# Redesigning a minibinder against a PA2169 family four-helix-bundle protein

The target was a PA2169 family four-helix-bundle protein from Haliscomenobacter sp., represented by this sequence: MRQKLNWVDALNELIRINYDRVSEYEKAIQDVEHEDERLVTLFNHHASMSRLNVHGLRQLIFSFEGEPIMDPVIRGKLLRVWMDFKASLFGKDRKLVLTSLESKELKVQQAYDDALAQHHDFPYRIRLELLKQRQLLRNALISILDTSMMHAAAEEMINH

The starting design was a 63-residue minibinder: MTRTEAEIRRIVAALKEDFDRNIDPDVPDPALAFVDYAQEWLERNIETEEELAYFMKAVKAEL

Predicted structure:
């Protein structure tokens, strides 16, 4: 009983983090959509990845007769307001958008690492799903880092 | 439970003090790095528009 509640709580934390990731990518799309269609395509892919991660985590929680959290619509709105505030201070340029996404991707990686490290007693089914999701998210982090380096290189060439 | 503006201001001041103690001095944009650091606390703790407004005001004041 208490062990399953700890597992459900850990999985719900990962659901929350994936919902936050969707919100951040959706805001990033709005910030770049008139300037860079390749970034929009990339960001949509990463948001979709988190929607699929949520689905997998919810199915695990249901299989233990637990209750997954609902989509935190209020939280998504609050994060959007914060991102607008950040843009009002620093601008919406692609470098800042990519830097913000890098920071989020690192936090998401840490959250999966922490869940796996703190719950050695996860059933094999949970552990396999989390390892799969962590690998997909690691590939997304690499994609964002590669994109950030390409934009930095392009800026240097323009400025000589 | 909704925190007061004074409580939020004290929290942000503590976040700033902690950030300043631990920041890599070579970071290119310390103000942006602080805002990203403050976002971690916000993601774990803020649940209302009123608290967010206090938080944003306090964060801006620390820049």
């Amino acid at each position: 009983m208490r062990q399953k509640l700890n597992w459900v709580d850990a999985l719900n934390e990962l659901i929350r983090i994936n919902y936050d990731r969707v919100s951040e990518y959706e805001k990033a799309i709005q910030d770049v959509e008139h300037e860079d269609e390749r970034l929009v395509t990339l960001f949509n892919h990463h948001a979709s990845m988190s929607r699929l991660n949520v689905h997998g985590l919810r199915q695990l929680i249901f299989s233990f007769e637990g209750e997954p959290i609902m989509d935190p619509v209020i939280r998504g709105k609050l994060l959007r307001v914060w991102m607008d505030f950040k843009a009002s201070l620093f601008g919406k340029d692609r470098k800042l958008v990519l830097t913000s996404l890098e920071s989020k991707e690192l936090k998401v990686q840490q959250a999966y690492d922490d869940a796996l490290a703190q719950h050695h007693d996860f059933p094999y089914r949970i552990r396999l799903e989390l390892l799969k999701q962590r690998q997909l998210l690691r590939n997304a982090l690499i994609s964002i880092l590669d994109t950030s380096m390409m934009h930095a290189a392009a800026e240097e060439m323009i400025n000589h | 439970m909704t925190r007061t503006e004074a409580e939020i201001r004290r929290i942000v001041a503590a976040l700033k003090e902690d950030f300043d103690r631990n920041i890599d001095p070579d970071v290119p944009d310390p103000a942006l790095a602080f805002v990203d650091y403050a976002q971690e606390w916000l993601e774990r703790n803020i649940e209302t528009e009123e608290e967010l407004a206090y938080f944003m005001k306090a964060v801006k004041a620390e820049l």

The site lay on the target's helices. It combined a hydrophobic stretch, including L78, L79, V81, W82, F85 and F90, with the acids D20 and E24 and the lysines K86, K104 and K107. The binder faced it with its second and third helices. Every structure and change in binding described here came from computation, not experiment.

## 1. Positions 31, 32 and 40

The first candidate changed the binder's A to K at position 31, L to Y at position 32 and E to D at position 40. The bottom line was improved predicted binding.

In the second helix, L32 had touched only the target's F90, whereas the larger Y32 also reached K86, L96 and T99. D40 formed a salt bridge with the target's K107, and K31 kept alanine's contact with F90. Broader packing and charge pairing may both have helped. All three mutations entered the working design.

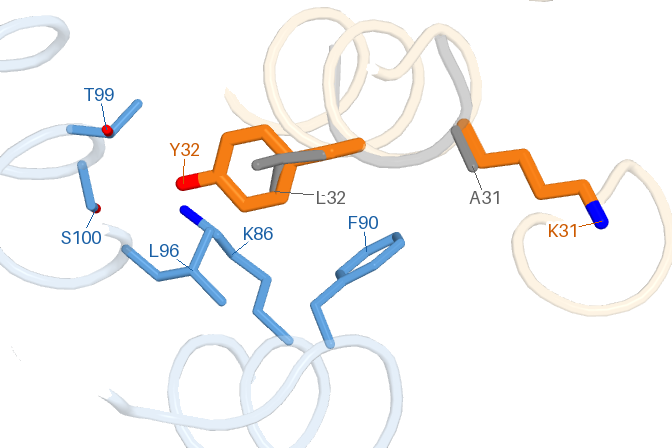
L to Y at position 32 and A to K at position 31 near the target's K86, F90 and L96, with old side chains gray, new ones orange and target residues blue. Dashes in these pictures mark polar contacts in a single prediction; the text follows the consensus of the predictions, so the two can differ.

## 2. Positions 39 and 56

Given Q to F at position 39 and M to F at position 56, the binder was expected to bind far worse.

Q39 had hydrogen-bonded to the target's W82 and K86, while M56, in the third helix, lay against V81, W82 and F85. The candidate could not be placed reliably on the target. Two rigid rings may have crowded W82, but neither could be blamed individually, and both were discarded.

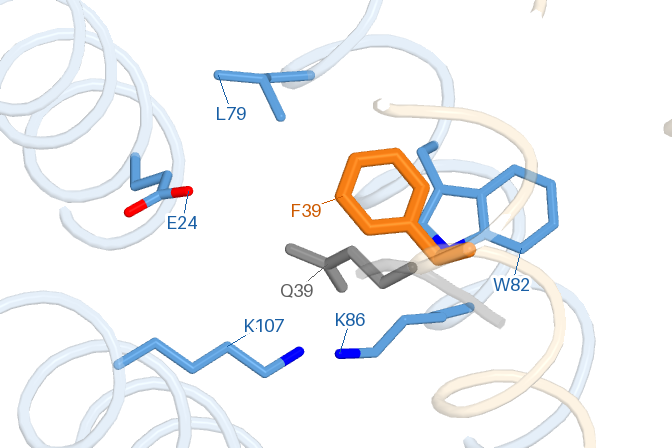
Q to F at position 39, with the target's E24, W82 and K86.

## 3. Positions 43 and 52

With E to K at position 43 and L to V at position 52, the predicted association improved.

E43 had formed a salt bridge with the target's K104, but sat close to the like charges of D20 and E24. K43 lay against both acids and L79, and paired with E24. The smaller V52 kept only L78 among leucine's target partners. Turning repulsion into attraction was the likelier explanation, though it was not tested alone. Both mutations joined the working design.

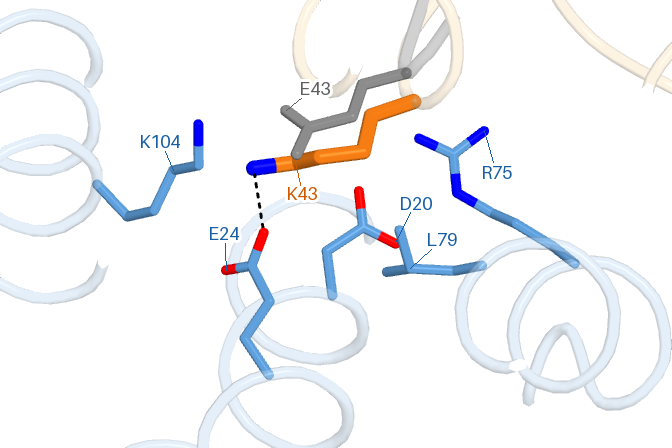
E to K at position 43, with the target's D20, E24 and K104.

## 4. Positions 55 and 59

The predicted consequence of F to G at position 55 and V to M at position 59 was greatly weakened binding.

Both original residues had rested on the target's W82. M59 kept that contact and added F85, but G55 made no lasting contact. Glycine removed an aromatic surface and tends to destabilize helices, either of which could have mattered. The pair was dropped.

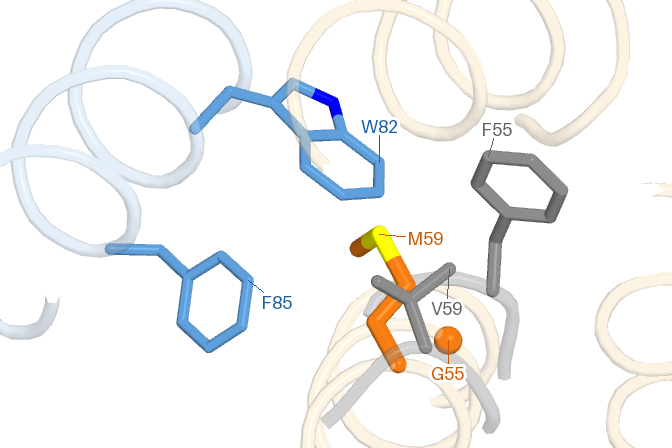
V to M at position 59 and F to G at position 55, with the target's W82 and F85.

## 5. Positions 32 and 56

Y to E at position 32 and M to Q at position 56, applied together, yielded a much looser binder in the prediction.

E32 gained a salt bridge with the target's K86, but gave up tyrosine's packing on L96 and S100 and its hydrogen bond to the L96 backbone. Q56 lost the target's V81 and put a polar amide against W82 and F85. Both plausibly eroded hydrophobic packing, and neither was kept.

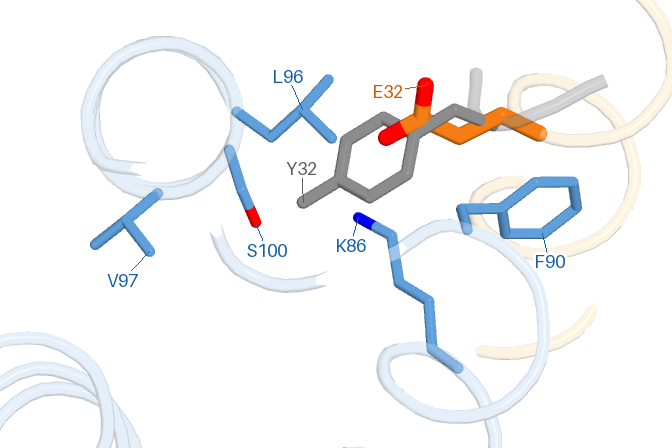
Y to E at position 32, with the target's K86, F90, L96 and S100.

## 6. Position 35

For V to L at position 35, the bottom line was poorer predicted binding.

Leucine touched the same target residues as valine: W82, K86 and F90. Nearby, however, the binder's Y32 lost its hydrogen bond to L96, and D40 its salt bridge with K104. The extra bulk may have nudged the helix out of position, so valine stayed.

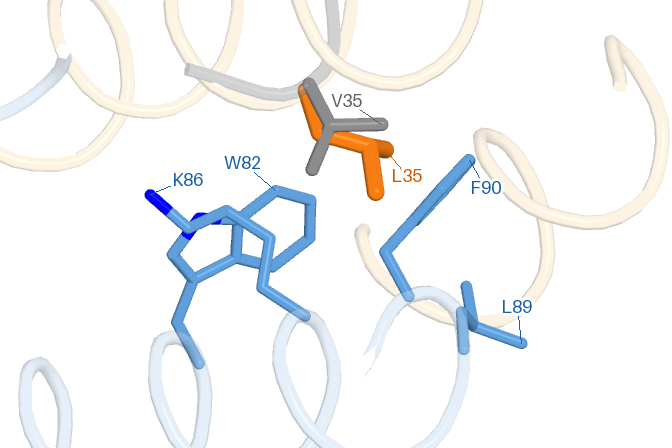
V to L at position 35, with the target's W82, K86 and F90.

## 7. Positions 32 and 47

Given Y to E at position 32 and E to I at position 47, the binder was predicted to bind worse.

Loop position 47 only grazed the target's L78 with either residue. E32 again traded contacts with the target's L96 and S100 for a salt bridge with K86, and the binder's D36 lost its hold on S100. This suggested that the charge pair was a poor substitute for the ring. The working design was unchanged.

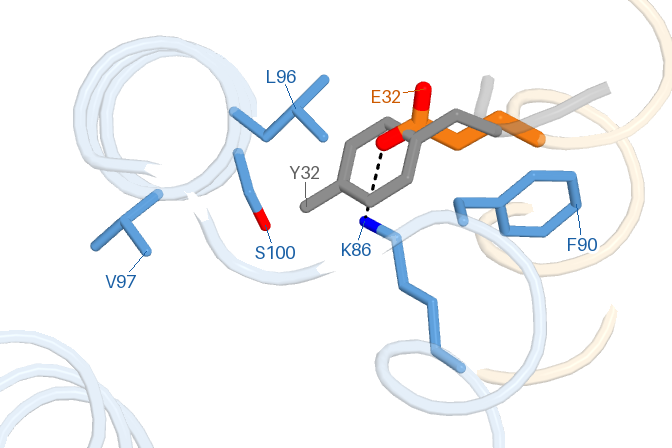
Y to E at position 32, with the target's K86, L96 and S100.

## 8. Position 39

With Q to M at position 39, the modelled association deteriorated sharply.

In the working design, Q39 hydrogen-bonded to the target's E24 and K86 while packing on L79 and W82. Methionine packed on W82, M83 and K104 but made neither bond. Since the two side chains are similar in size, the amide's ability to both donate and accept hydrogen bonds probably mattered. Glutamine was retained.

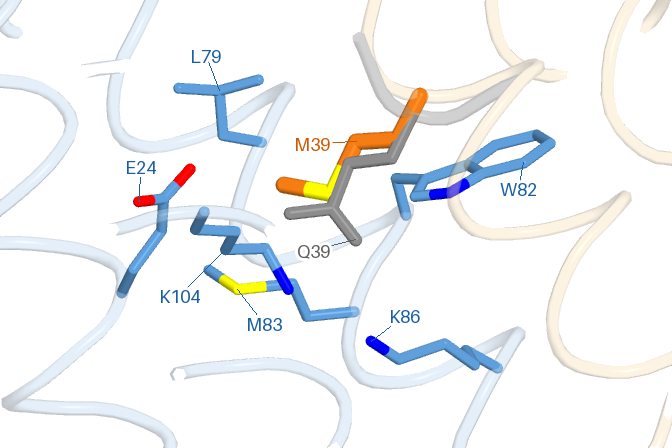
Q to M at position 39, with the target's E24, W82, M83 and K86.

## 9. Position 29

The consequence of D to H at position 29 was strengthened binding, as computed.

In the loop before the second helix, D29 had scarcely reached the target's F90. H29 settled against both F90 and L96, with no other contacts changing. A largely neutral ring probably suited this hydrophobic patch better than a carboxylate did. The mutation entered the working design.

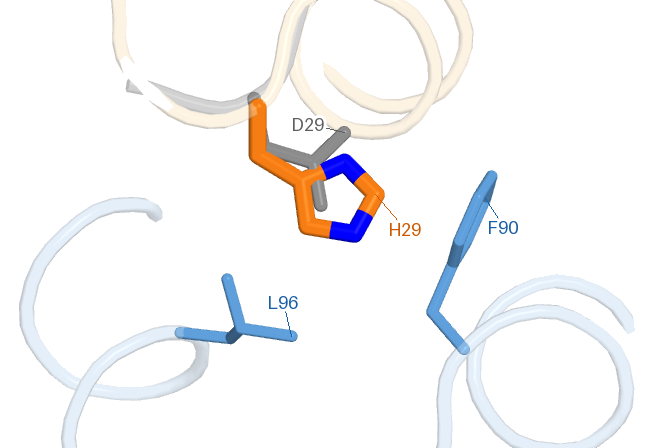
D to H at position 29, with the target's F90 and L96.

## 10. Position 35

V to R at position 35, applied to this binder, was predicted to give a far looser complex.

Valine had nestled among the target's W82, K86 and F90. With arginine, no trustworthy bound arrangement emerged. A long, positive side chain was presumably hard to fit between aromatic rings and beside a lysine. It was not adopted.

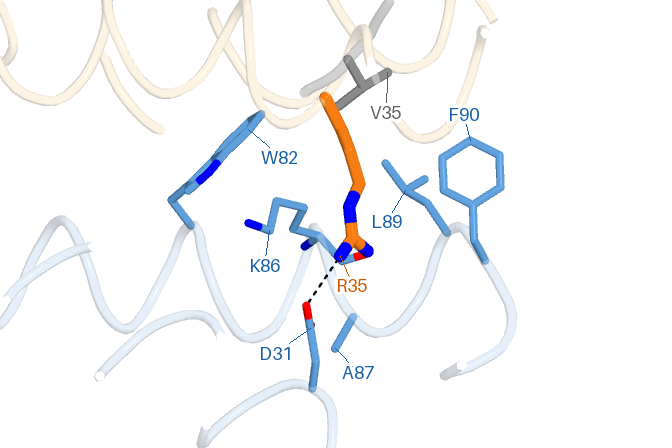
V to R at position 35, with the target's W82, K86 and F90.

## 11. Positions 32 and 35

The bottom line on Y to E at position 32 and V to M at position 35 was much poorer predicted binding.

M35 extended its reach to the target's F85 and L89, but E32 touched only F90, and the binder's H29 came away from F90 and L96. New contacts in one place apparently did not make up for disruption next door. Both mutations were set aside.

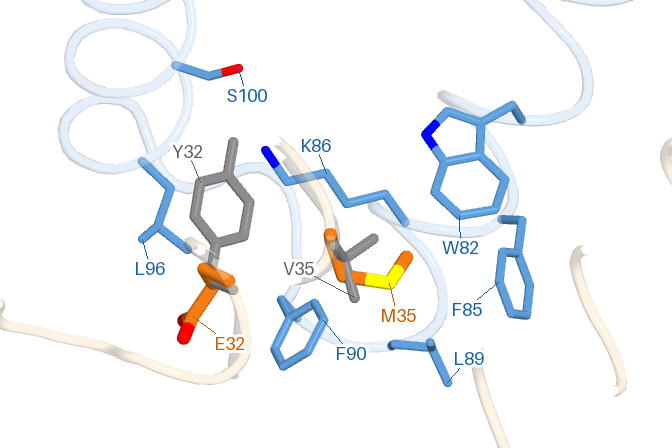
V to M at position 35 and Y to E at position 32, with the target's F85, L89, F90 and L96.

## 12. Positions 39, 44 and 59

Given Q to M at position 39, R to H at position 44 and V to A at position 59, the binder was expected to bind far worse.

M39 again lacked the hydrogen bonds to the target's E24 and K86. Position 44 stayed peripheral, and A59 touched the target's F85 instead of W82. Methionine alone had been very costly in candidate 8, making it the main suspect. None was carried forward.

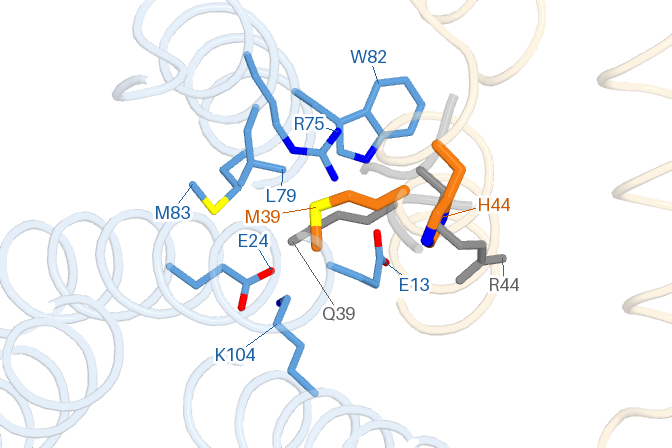
Q to M at position 39 and R to H at position 44, with the target's E24, R75 and W82.

## 13. Positions 39 and 59

With Q to Y at position 39 and V to F at position 59, the predicted association fell off steeply.

Y39 lay against the target's E24 and W82, but its hydroxyl did not replace glutamine's hydrogen bonds. F59 added the target's F85, while the binder's D36 lost its salt bridge with K104. The result fitted a need for glutamine at 39, although F59 may have contributed. Both were rejected.

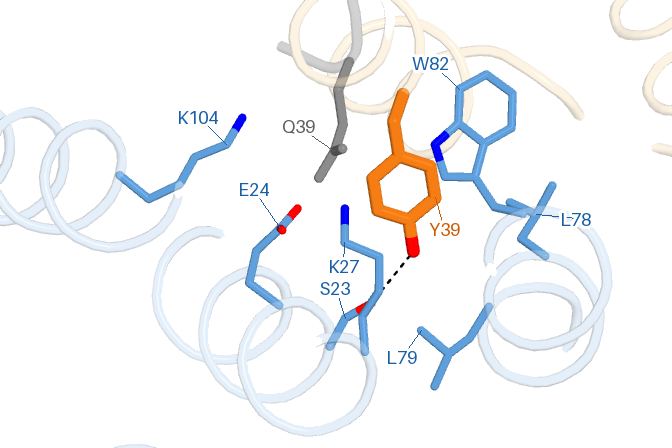
Q to Y at position 39, with the target's E24 and W82.

## 14. Position 43

The modelled consequence of K to W at position 43 was severely weakened binding.

Tryptophan kept the backbone hydrogen bond with the target's R75 and the packing on L79, but lost D20 and the salt bridge with E24. A bulky neutral ring seemed ill suited to this acidic corner, and lysine remained.

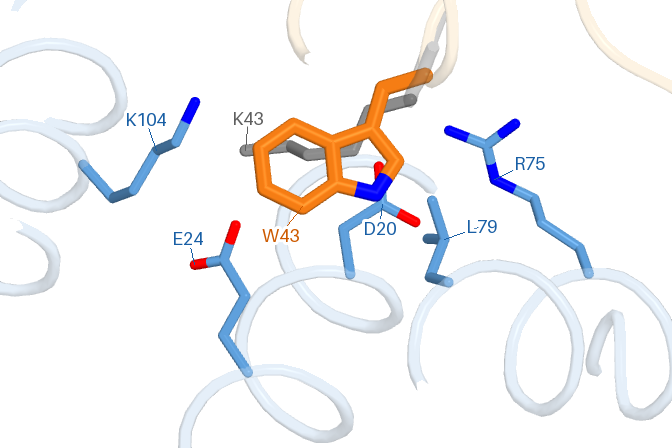
K to W at position 43, with the target's D20, E24 and L79.

## 15. Positions 42 and 49

Applying L to Y at position 42 and E to Y at position 49 yielded a looser predicted binder.

Y42 kept the target's W82 and hydrogen-bonded to the L78 backbone, but let go of L79. Y49 touched L78, as glutamate had. The binder's A38 also lost contact with W82, so the larger ring at 42 may have disturbed close packing. Neither mutation was kept.

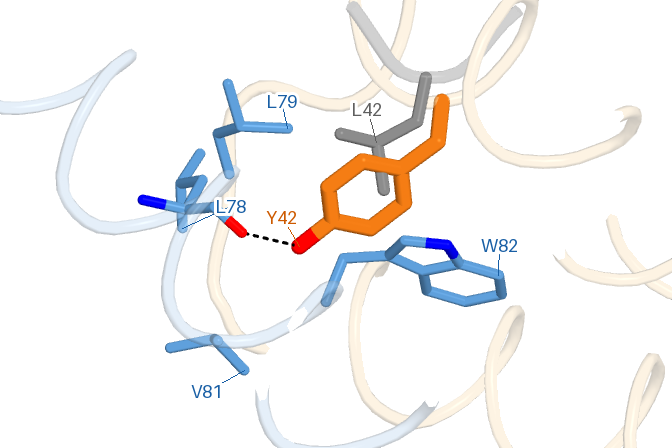
L to Y at position 42, with the target's L78, L79 and W82.

## 16. Positions 31, 43 and 55

For K to Y at position 31, K to Q at position 43 and F to W at position 55, the bottom line was far poorer predicted binding.

Y31 and W55 kept their target partners, F90 and W82. Q43 offered the target's E24 a hydrogen bond in place of a salt bridge and no longer touched D20. Lost charge was a plausible cause, as in candidate 14, though the new rings could have shared responsibility. All three were discarded.

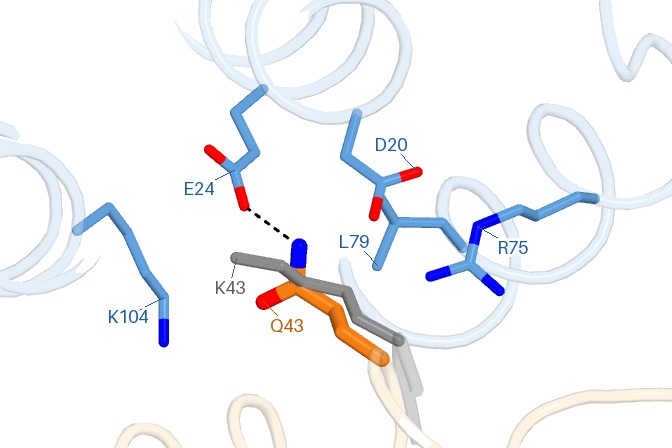
K to Q at position 43, with the target's D20 and E24.

## 17. Positions 40, 46 and 49

Given D to F at position 40, I to M at position 46 and E to M at position 49, the binder was predicted to bind much worse.

D40 had formed salt bridges with the target's K104 and K107, whereas F40 merely leaned on K107. M46 stayed marginal, and M49 added the target's V81. Removing the acid from between the lysines seemed the likeliest cause, and the working design stood.

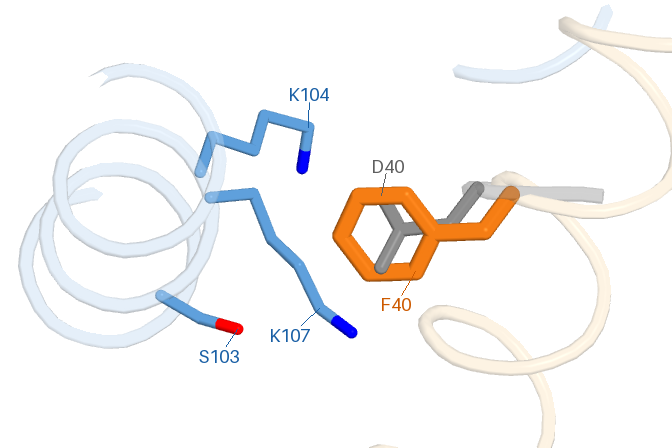
D to F at position 40, with the target's K104 and K107.

## 18. Positions 49 and 59

With E to G at position 49 and V to G at position 59, the predicted association seemed to hold.

G49 only brushed the target's L78 and G59 lost W82, while the binder's I46 moved against L78. Both original side chains therefore appeared dispensable, which also pointed toward G55 as the problem in candidate 4. With no clear gain, the pair was not adopted.

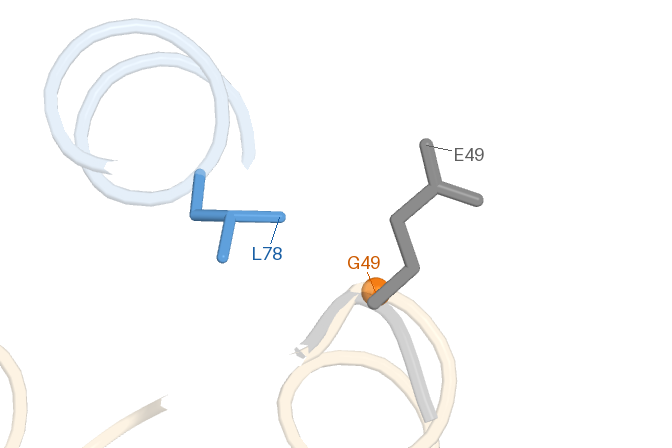
E to G at position 49, with the target's L78.

## What this target wants from a binder

The best design overall was candidate 9, which held the mutations from candidates 1 and 3 along with H29. It had a confidently modelled interface and was predicted to bind far better than the starting design.

Its sequence was: MTRTEAEIRRIVAALKEDFDRNIDPDVPHPKYAFVDYAQDWLKRNIETEEEVAYFMKAVKAEL

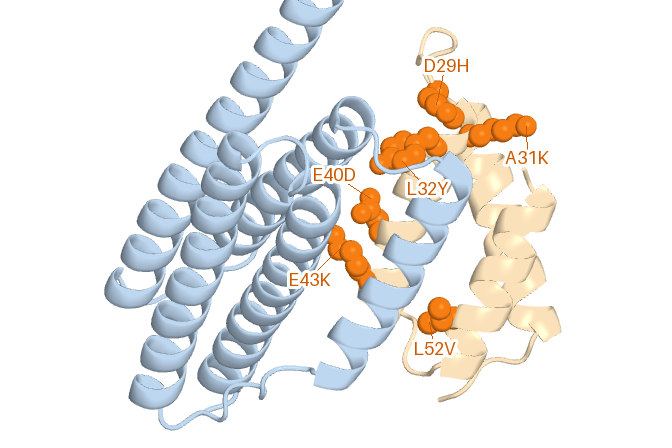
The final complex, with the target pale blue, the binder pale orange and side chains that differ from the start as orange spheres.

The predictions favored an interface carried mainly by the binder's second helix. At one end, rings at binder positions 29 and 32 covered the target's F90 and L96. In the middle, a compact valine at 35 fitted among the target's W82, K86 and F90. The binder's L42, F55 and M56 also packed around W82, although they were only ever changed alongside other residues. Positions 49 and 59 appeared to contribute little.

The favored polar residues matched their surroundings: glutamine at 39 between the target's E24 and K86, aspartates at 36 and 40 facing its lysines, and lysine at 43 facing D20 and E24. The predictions argued against enlarging position 35, putting glutamate at 32, stripping the side chain from 55, or replacing the polar residues at 39, 40 and 43 with hydrophobic ones.